# Reading a nanobody interface with an archaeal flavodoxin-like domain

The target is a flavodoxin-like domain-containing protein from Archaea. The site is mostly loops, with small contributions from strands and the C-terminal helix.

Target sequence: MKVLIVYYTKYGNTEKVANLIAEGITSVDEHEVTVKNVKKIQLKKEDSYDLLLIGSPNHFGRHVGSIKKFINKLPKSQLRVNAYAVFDTYITADFEKAVKKMEEQISEVLPELTKANPGLSIKVEGTGTSKGPIVKEDLPKCQKFGIKLVQG

The binder is a 121-residue nanobody (VHH) with three binding loops, CDR1 to CDR3.

Starting design: EVQLVESGGGLVQPGGSLRLSCAASGFIFRFRIMSWVRQAPGKGLEWIGRILGGGDTYYNPSLKSLVTISRDNSKNTLYLQMNSLRAEDTATYYCATMHFRLGTGKPKYYWGQGTTVTVSS

Nothing here is measured: the structures are computed, and each substitution's effect is inferred from the predicted complex. Numbering runs sequentially along each chain and follows no antibody scheme.

## 1. F31L and L102F

Q: In CDR1, Phe31 lies against target Met1, Asp50, Leu51, Asn82, Ala83 and Ala116, with a backbone hydrogen bond to Thr114. In CDR3, Leu102 meets a hydrophobic patch of target Leu74, Leu79, Val81, Leu110 and Leu113. What are F31L and L102F predicted to do to binding?

A: They weaken predicted binding. Leu31 loses target Asn82 and Thr114, while Phe102 keeps the patch and adds target Pro75. This pair alone cannot show which substitution is responsible.

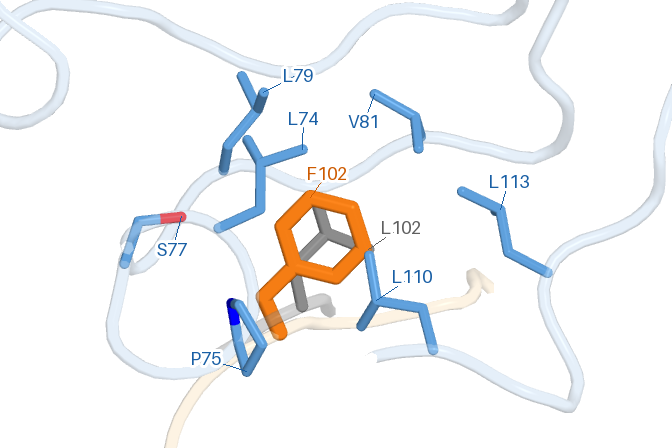
L102F beside target Leu74, Pro75, Leu79 and Leu110, with the old side chain gray, the new one orange and target residues blue. Only one of the repeated predictions is pictured each time, with dashes for its possible hydrogen bonds; some don't hold up in repeat predictions, and the text doesn't count them.

## 2. F31L

Q: The starting design's Phe31 spans the target surface around Met1, Leu51 and Ala116. What is the expected binding outcome of F31L alone?

A: Probably diminished binding. Leu31 retains only target Met1, Asp50 and Ala83, suggesting that leucine covers this broad surface less well than a flat ring.

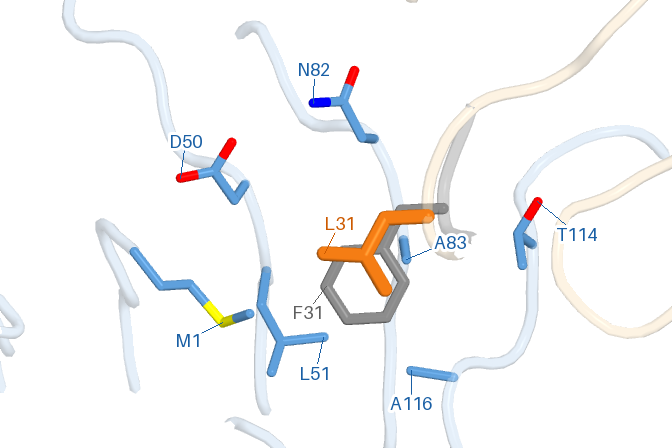
F31L among target Met1, Asp50, Leu51, Ala83 and Ala116.

## 3. F31I and R50Y

Q: Phe31 covers that same surface, and Arg50 in CDR2 forms a salt bridge with target Glu112. Do F31I and R50Y make the nanobody a weaker binder?

A: Yes, it is predicted to be far weaker, and no reliable binding position emerges. Losing the ring, the salt bridge or both may be the cause.

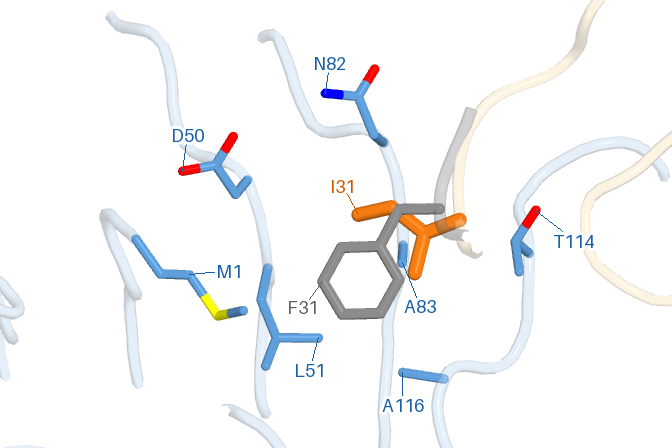
F31I overlaid on the earlier pose, near target Met1, Leu51 and Ala83.

## 4. R32H and R101P

Q: Arg32 in CDR1 touches target Asn82. Arg101 in CDR3 forms a salt bridge with target Glu46 and a hydrogen bond with Gln78, and lies against Arg80. Do R32H and R101P reduce binding?

A: No, predicted binding increases, and both are carried forward. His32 still touches target Asn82, while Pro101 only grazes target Leu79 and Arg80. Binder Phe100 gains contact with target Asn82 and Glu112. Removing repulsion between the arginines or stiffening CDR3 may outweigh the lost bonds, though His32 could also contribute.

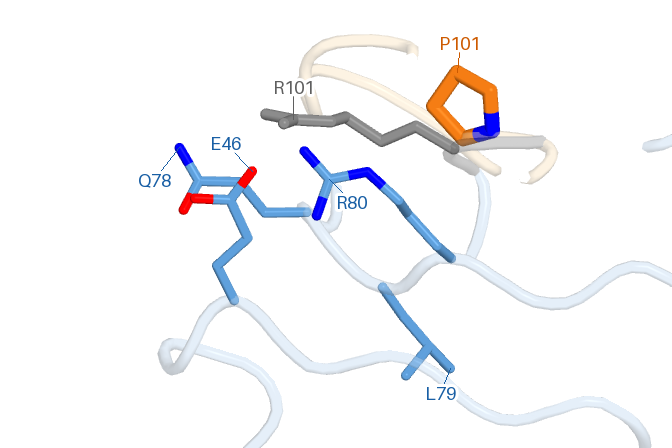
R101P near target Glu46, Gln78, Leu79 and Arg80.

## 5. R30Y and H99Y

Q: Arg30 in CDR1 hydrogen-bonds to the backbone of target Leu149, and His99 in CDR3 rests against target Arg80. If R30Y and H99Y were the only differences from the best design so far, would binding remain the same?

A: No, it is predicted to fall sharply, leaving the nanobody's placement uncertain. Arginine plausibly suits the exposed carbonyls at the target's helix end better than tyrosine, but H99Y may share the blame.

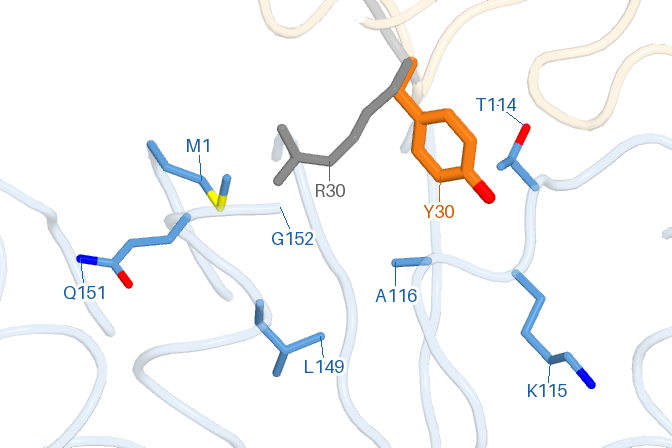
R30Y overlaid on the earlier pose, near target Leu149, Gln151 and Gly152.

## 6. L102I and K106E

Q: Binder Leu102 occupies the hydrophobic patch, and the backbone of Lys106, also in CDR3, bonds to target Arg80. Relative to the best design so far, is the variant with L102I and K106E tighter or looser?

A: Neither; predicted affinity is about the same, and the pair is not kept. Ile102 retains target Val81, Leu110 and Leu113, while Glu106 has no lasting contact. New packing by binder Ile33 and Phe100 may offset the losses.

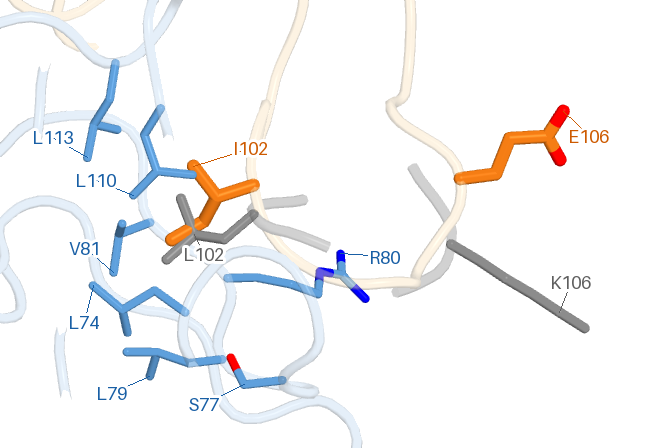
L102I and K106E with target Leu79, Arg80, Val81, Leu110 and Leu113.

## 7. R30K and G105V

Q: Binder Arg30 bonds to target Leu149, while Gly105 in CDR3 brushes target Ser77 and Gln78. What do R30K and G105V do to binding?

A: They weaken modelled binding. Lys30 only skims the helix end. Val105 reaches target Arg80, and binder Gly103 loses its backbone bond to target Ser77. Charge alone may not replace arginine's hydrogen-bonding geometry, or valine may disturb CDR3.

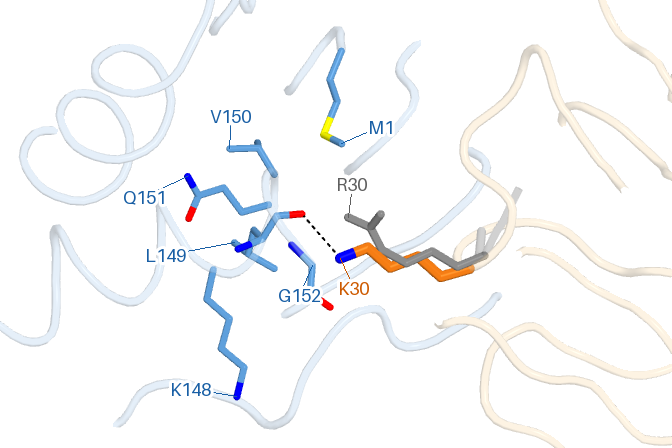
R30K beside target Lys148, Leu149, Val150 and Gly152.

## 8. F31Q and T104S

Q: Binder Phe31 contacts target Met1, Leu51 and their neighbours, and Thr104 in CDR3 shares a backbone bond with target Ser77. What is the expected binding outcome of F31Q and T104S?

A: Probably little change, and neither is kept. The nanobody adopts a different pose, with Gln31 bonding to target Lys16 and Gln143 and touching Leu139, while Ser104 has no persistent partner. The result therefore does not show that glutamine suits the original site.

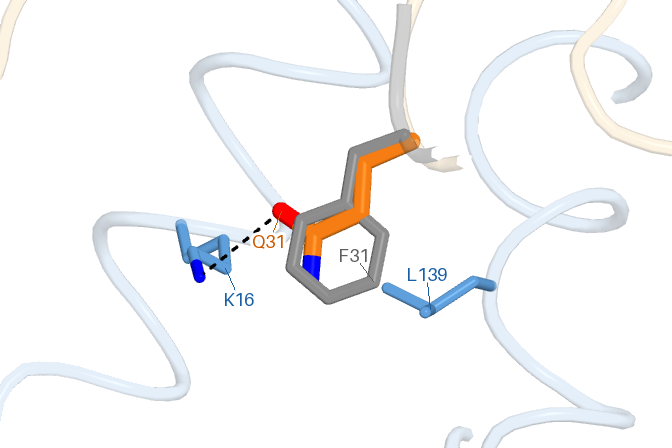
F31Q near target Lys16 and Leu139, with the old binder overlaid on the new pose.

## 9. F31A and G54L

Q: Binder Phe31 sits against the surface around target Leu51, and Gly54 in CDR2 lightly touches target Thr114. Do F31A and G54L make a weaker binder?

A: Yes, weaker by prediction. The pose shifts, placing Ala31 against target Leu139 and Leu54 against target Pro140. Alanine may be too small to anchor CDR1 at the original site, though its effect is not isolated.

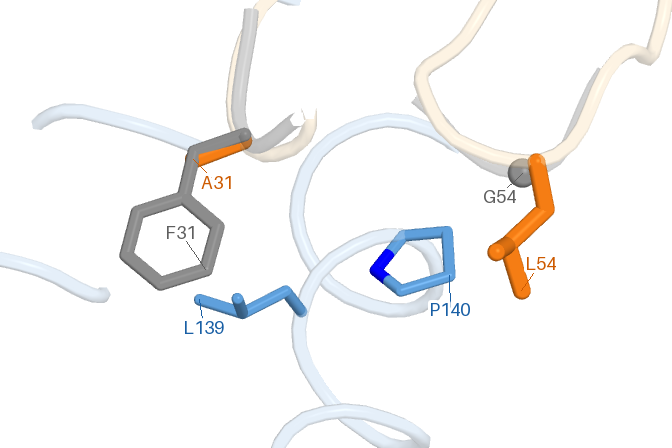
F31A and G54L near target Leu139 and Pro140, with the old binder overlaid on the new pose.

## 10. R50Q and K106F

Q: Binder Arg50 pairs with target Glu112, and the backbone of binder Lys106 bonds to target Arg80. Do R50Q and K106F reduce binding?

A: No, predicted binding roughly holds, and the best design so far stays. Both new residues only graze those partners, while binder Ile33 gains contact with target Glu112. The salt bridge appears dispensable here.

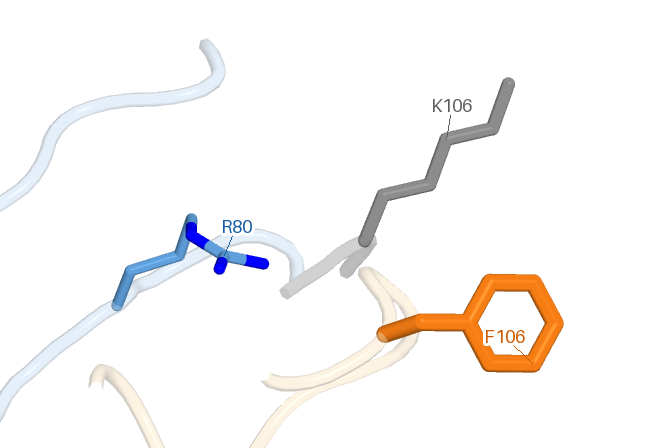
K106F beside target Arg80.

## 11. R50Q and G103V

Q: Binder Arg50 has its salt bridge to target Glu112, and Gly103 in CDR3 shares a backbone bond with target Ser77. With R50Q and G103V as the only differences, would binding remain the same?

A: No, it is predicted to increase, and both are carried forward. Gln50 hydrogen-bonds to target Glu112, while Val103 has no consistent contact. Binder Arg30 and His32 gain bonds to target Val150 and Asn82, respectively. Since R50Q brings no gain alongside K106F, valine may help indirectly by reshaping CDR3.

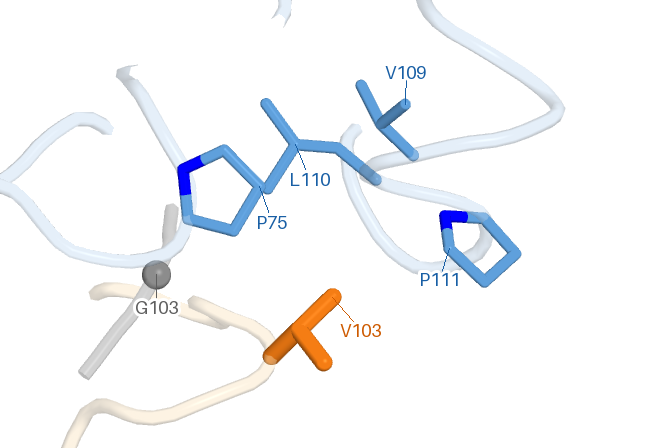
G103V near target Pro75, Val109, Leu110 and Pro111, with the old binder overlaid on the new pose.

## 12. F31K and V103G

Q: Binder Phe31 contacts target Met1, Asp50, Leu51, Ala83 and Ala116, while binder Val103 has no regular partner. Is the variant with F31K and V103G tighter or looser than the best design so far?

A: Much looser in the prediction, with no dependable pose. Lysine's charge probably fits this largely nonpolar surface poorly, and restoring glycine may add to the cost.

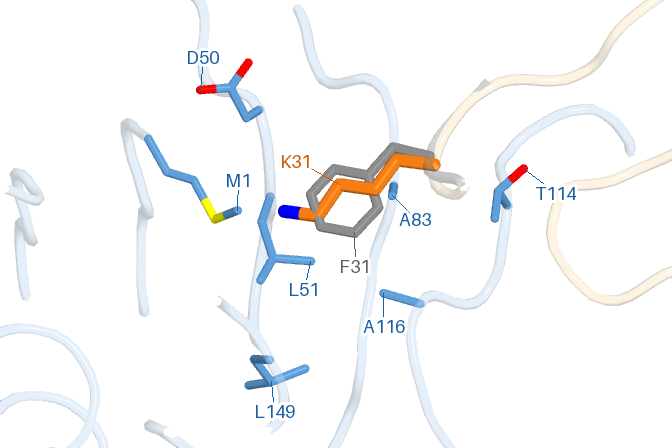
F31K overlaid on the earlier pose, near target Met1, Asp50, Leu51 and Ala83.

## 13. I28N and H32Y

Q: In CDR1, Ile28 leans on target Met1 and Asp50, and His32 bonds to target Asn82. What do I28N and H32Y do to binding?

A: They greatly weaken predicted binding. Asn28 keeps only target Met1, and binder Arg30 trades its bond to target Val150 for one to Ala116. Tyr32 bonds to both target Asp50 and Asn82, so extra hydrogen bonds do not guarantee a gain. Lost nonpolar packing or a displaced CDR1 may matter more.

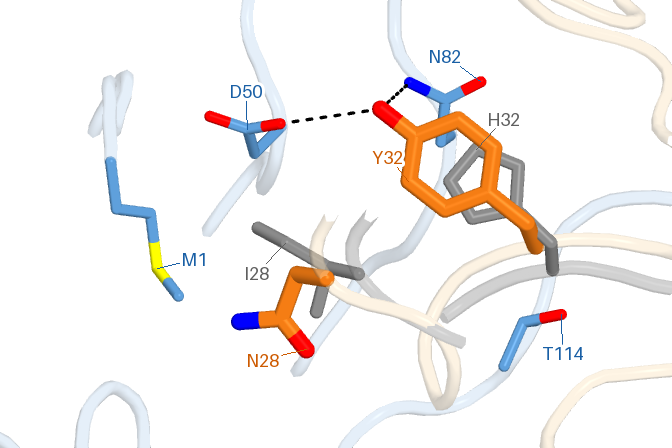
H32Y and I28N with target Met1, Asp50, Asn82 and Thr114.

## 14. G53N

Q: The backbone of Gly53 in CDR2 hydrogen-bonds to target Thr114. What is the expected binding outcome of G53N?

A: Probably greatly diminished binding. Asn53 touches target Thr114 and bonds to the backbone of Lys115, but the original bond disappears, as does binder His32's bond to target Asn82. Glycine likely allows a close backbone approach that asparagine obstructs.

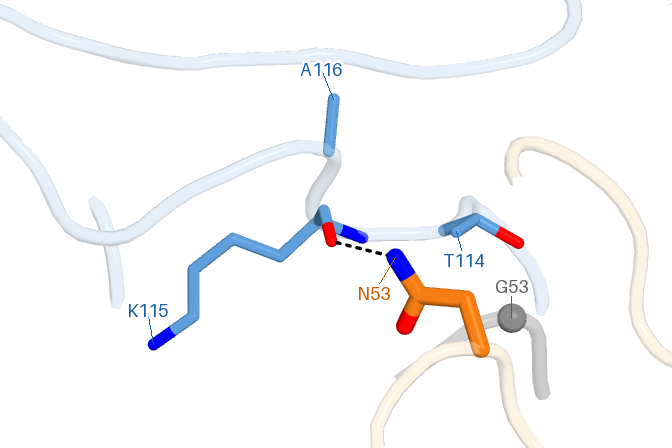
G53N beside target Thr114, Lys115 and Ala116.

## 15. G54P and F100Y

Q: Binder Gly54 brushes target Thr114, and Phe100 in CDR3 contacts target Ser48, Arg80, Val81 and Asn82. Do G54P and F100Y make a weaker binder?

A: Yes, computed binding is weaker. Tyr100 preserves those contacts. Pro54 meets target Lys115, and binder Gly53 loses its bond to target Thr114. That points tentatively to proline distorting CDR2.

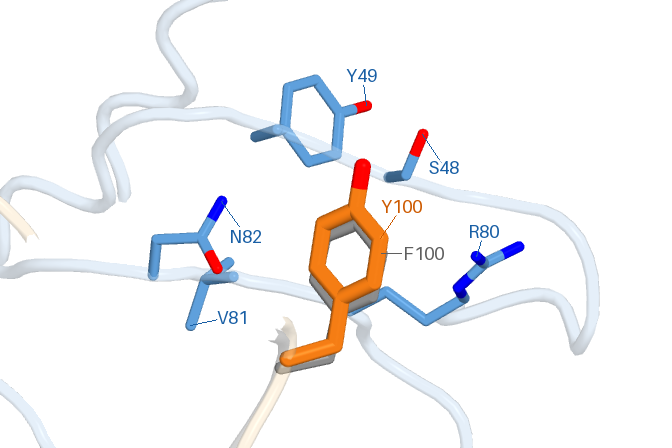
F100Y among target Ser48, Tyr49, Arg80, Val81 and Asn82.

## 16. P101W and L102F

Q: In the best design so far, Pro101 touches target Glu112 and Leu102 touches target Leu110. Do P101W and L102F reduce binding?

A: Yes, predicted binding drops steeply. Trp101 lies against target Arg80 and Phe102 spreads across the hydrophobic patch, but binder Phe100 loses target Ser48, Arg80 and Val81. The added rings may crowd it out.

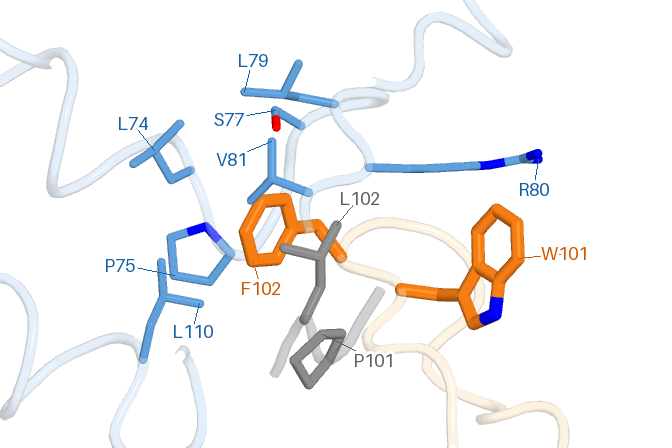
L102F and P101W with target Leu74, Leu79, Arg80, Val81 and Leu110.

## 17. R30F

Q: Binder Arg30 bonds to the backbones of target Leu149 and Val150 and touches Gly152. If R30F were the only difference, would binding remain the same?

A: No, it is expected to decrease greatly, and the nanobody cannot be placed with confidence. Phenylalanine's side chain cannot donate hydrogen bonds, which likely leaves CDR1 without its grip on the helix end.

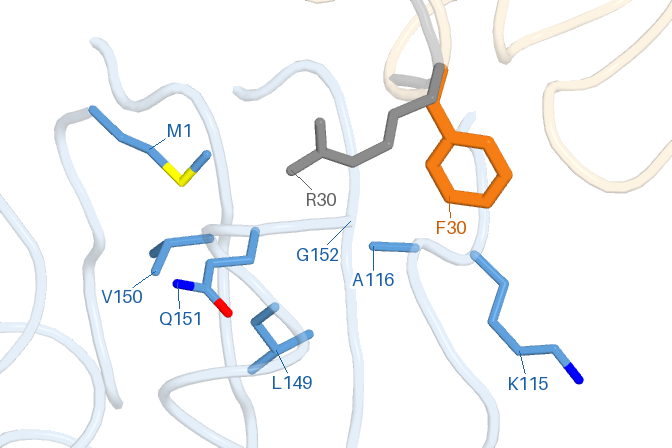
R30F overlaid on the earlier pose, near target Leu149, Val150 and Gly152.

## 18. H99E

Q: Binder His99 now makes light contact with target Asn82. Relative to the best design so far, is the H99E variant tighter or looser?

A: Tighter, as modelled, and the substitution is kept. The backbone of Glu99 takes over a bond to target Asn82 from binder Phe100. This exchange does not by itself explain the gain.

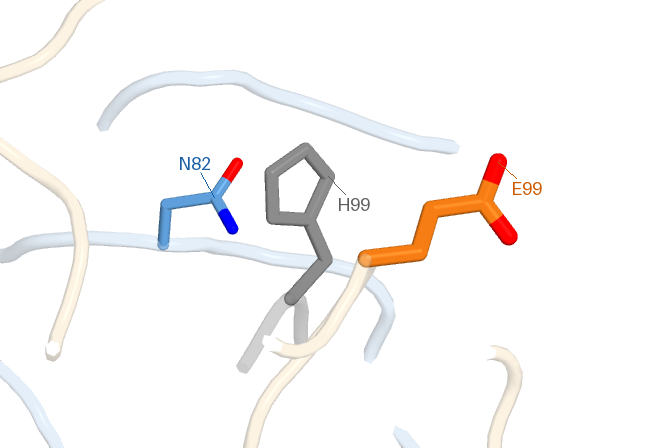
H99E beside target Asn82.

## What this target wants from a binder

Variant 18 is the best overall. It carries R32H, R50Q, H99E, R101P and G103V, and is predicted to bind far better than the start.

Final design: EVQLVESGGGLVQPGGSLRLSCAASGFIFRFHIMSWVRQAPGKGLEWIGQILGGGDTYYNPSLKSLVTISRDNSKNTLYLQMNSLRAEDTATYYCATMEFPLVTGKPKYYWGQGTTVTVSS

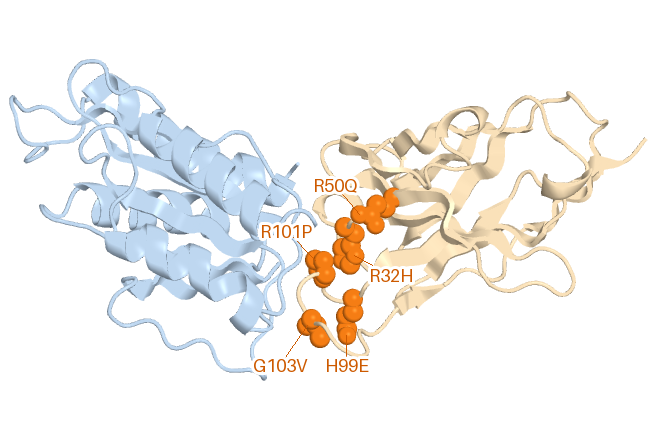
The whole final complex, with the target pale blue, the binder pale orange and side chains that differ from the start as orange spheres.

In CDR1, the predictions favor Arg30 to hydrogen-bond with the target's helix end and Phe31 to cover the surface around target Leu51. Single substitutions support both. Paired substitutions suggest keeping nonpolar Ile28 against target Met1 and polar His32 beside target Asn82.

In CDR2, they favor Gly53, and less certainly Gly54, for a close approach to target Thr114. Neutral Gln50 is an adequate partner for target Glu112.

In CDR3, the favored combination has Glu99 and aromatic Phe100 by target Asn82, compact Pro101 against target Glu112, aliphatic Leu102 on the hydrophobic patch, and Val103 against target Arg80.

The predictions argue against an aromatic residue at binder position 30, giving up the ring at 31, and adding bulk at 53. Paired changes also caution against replacing Gly54 or placing large rings at both 101 and 102, even when they create new contacts.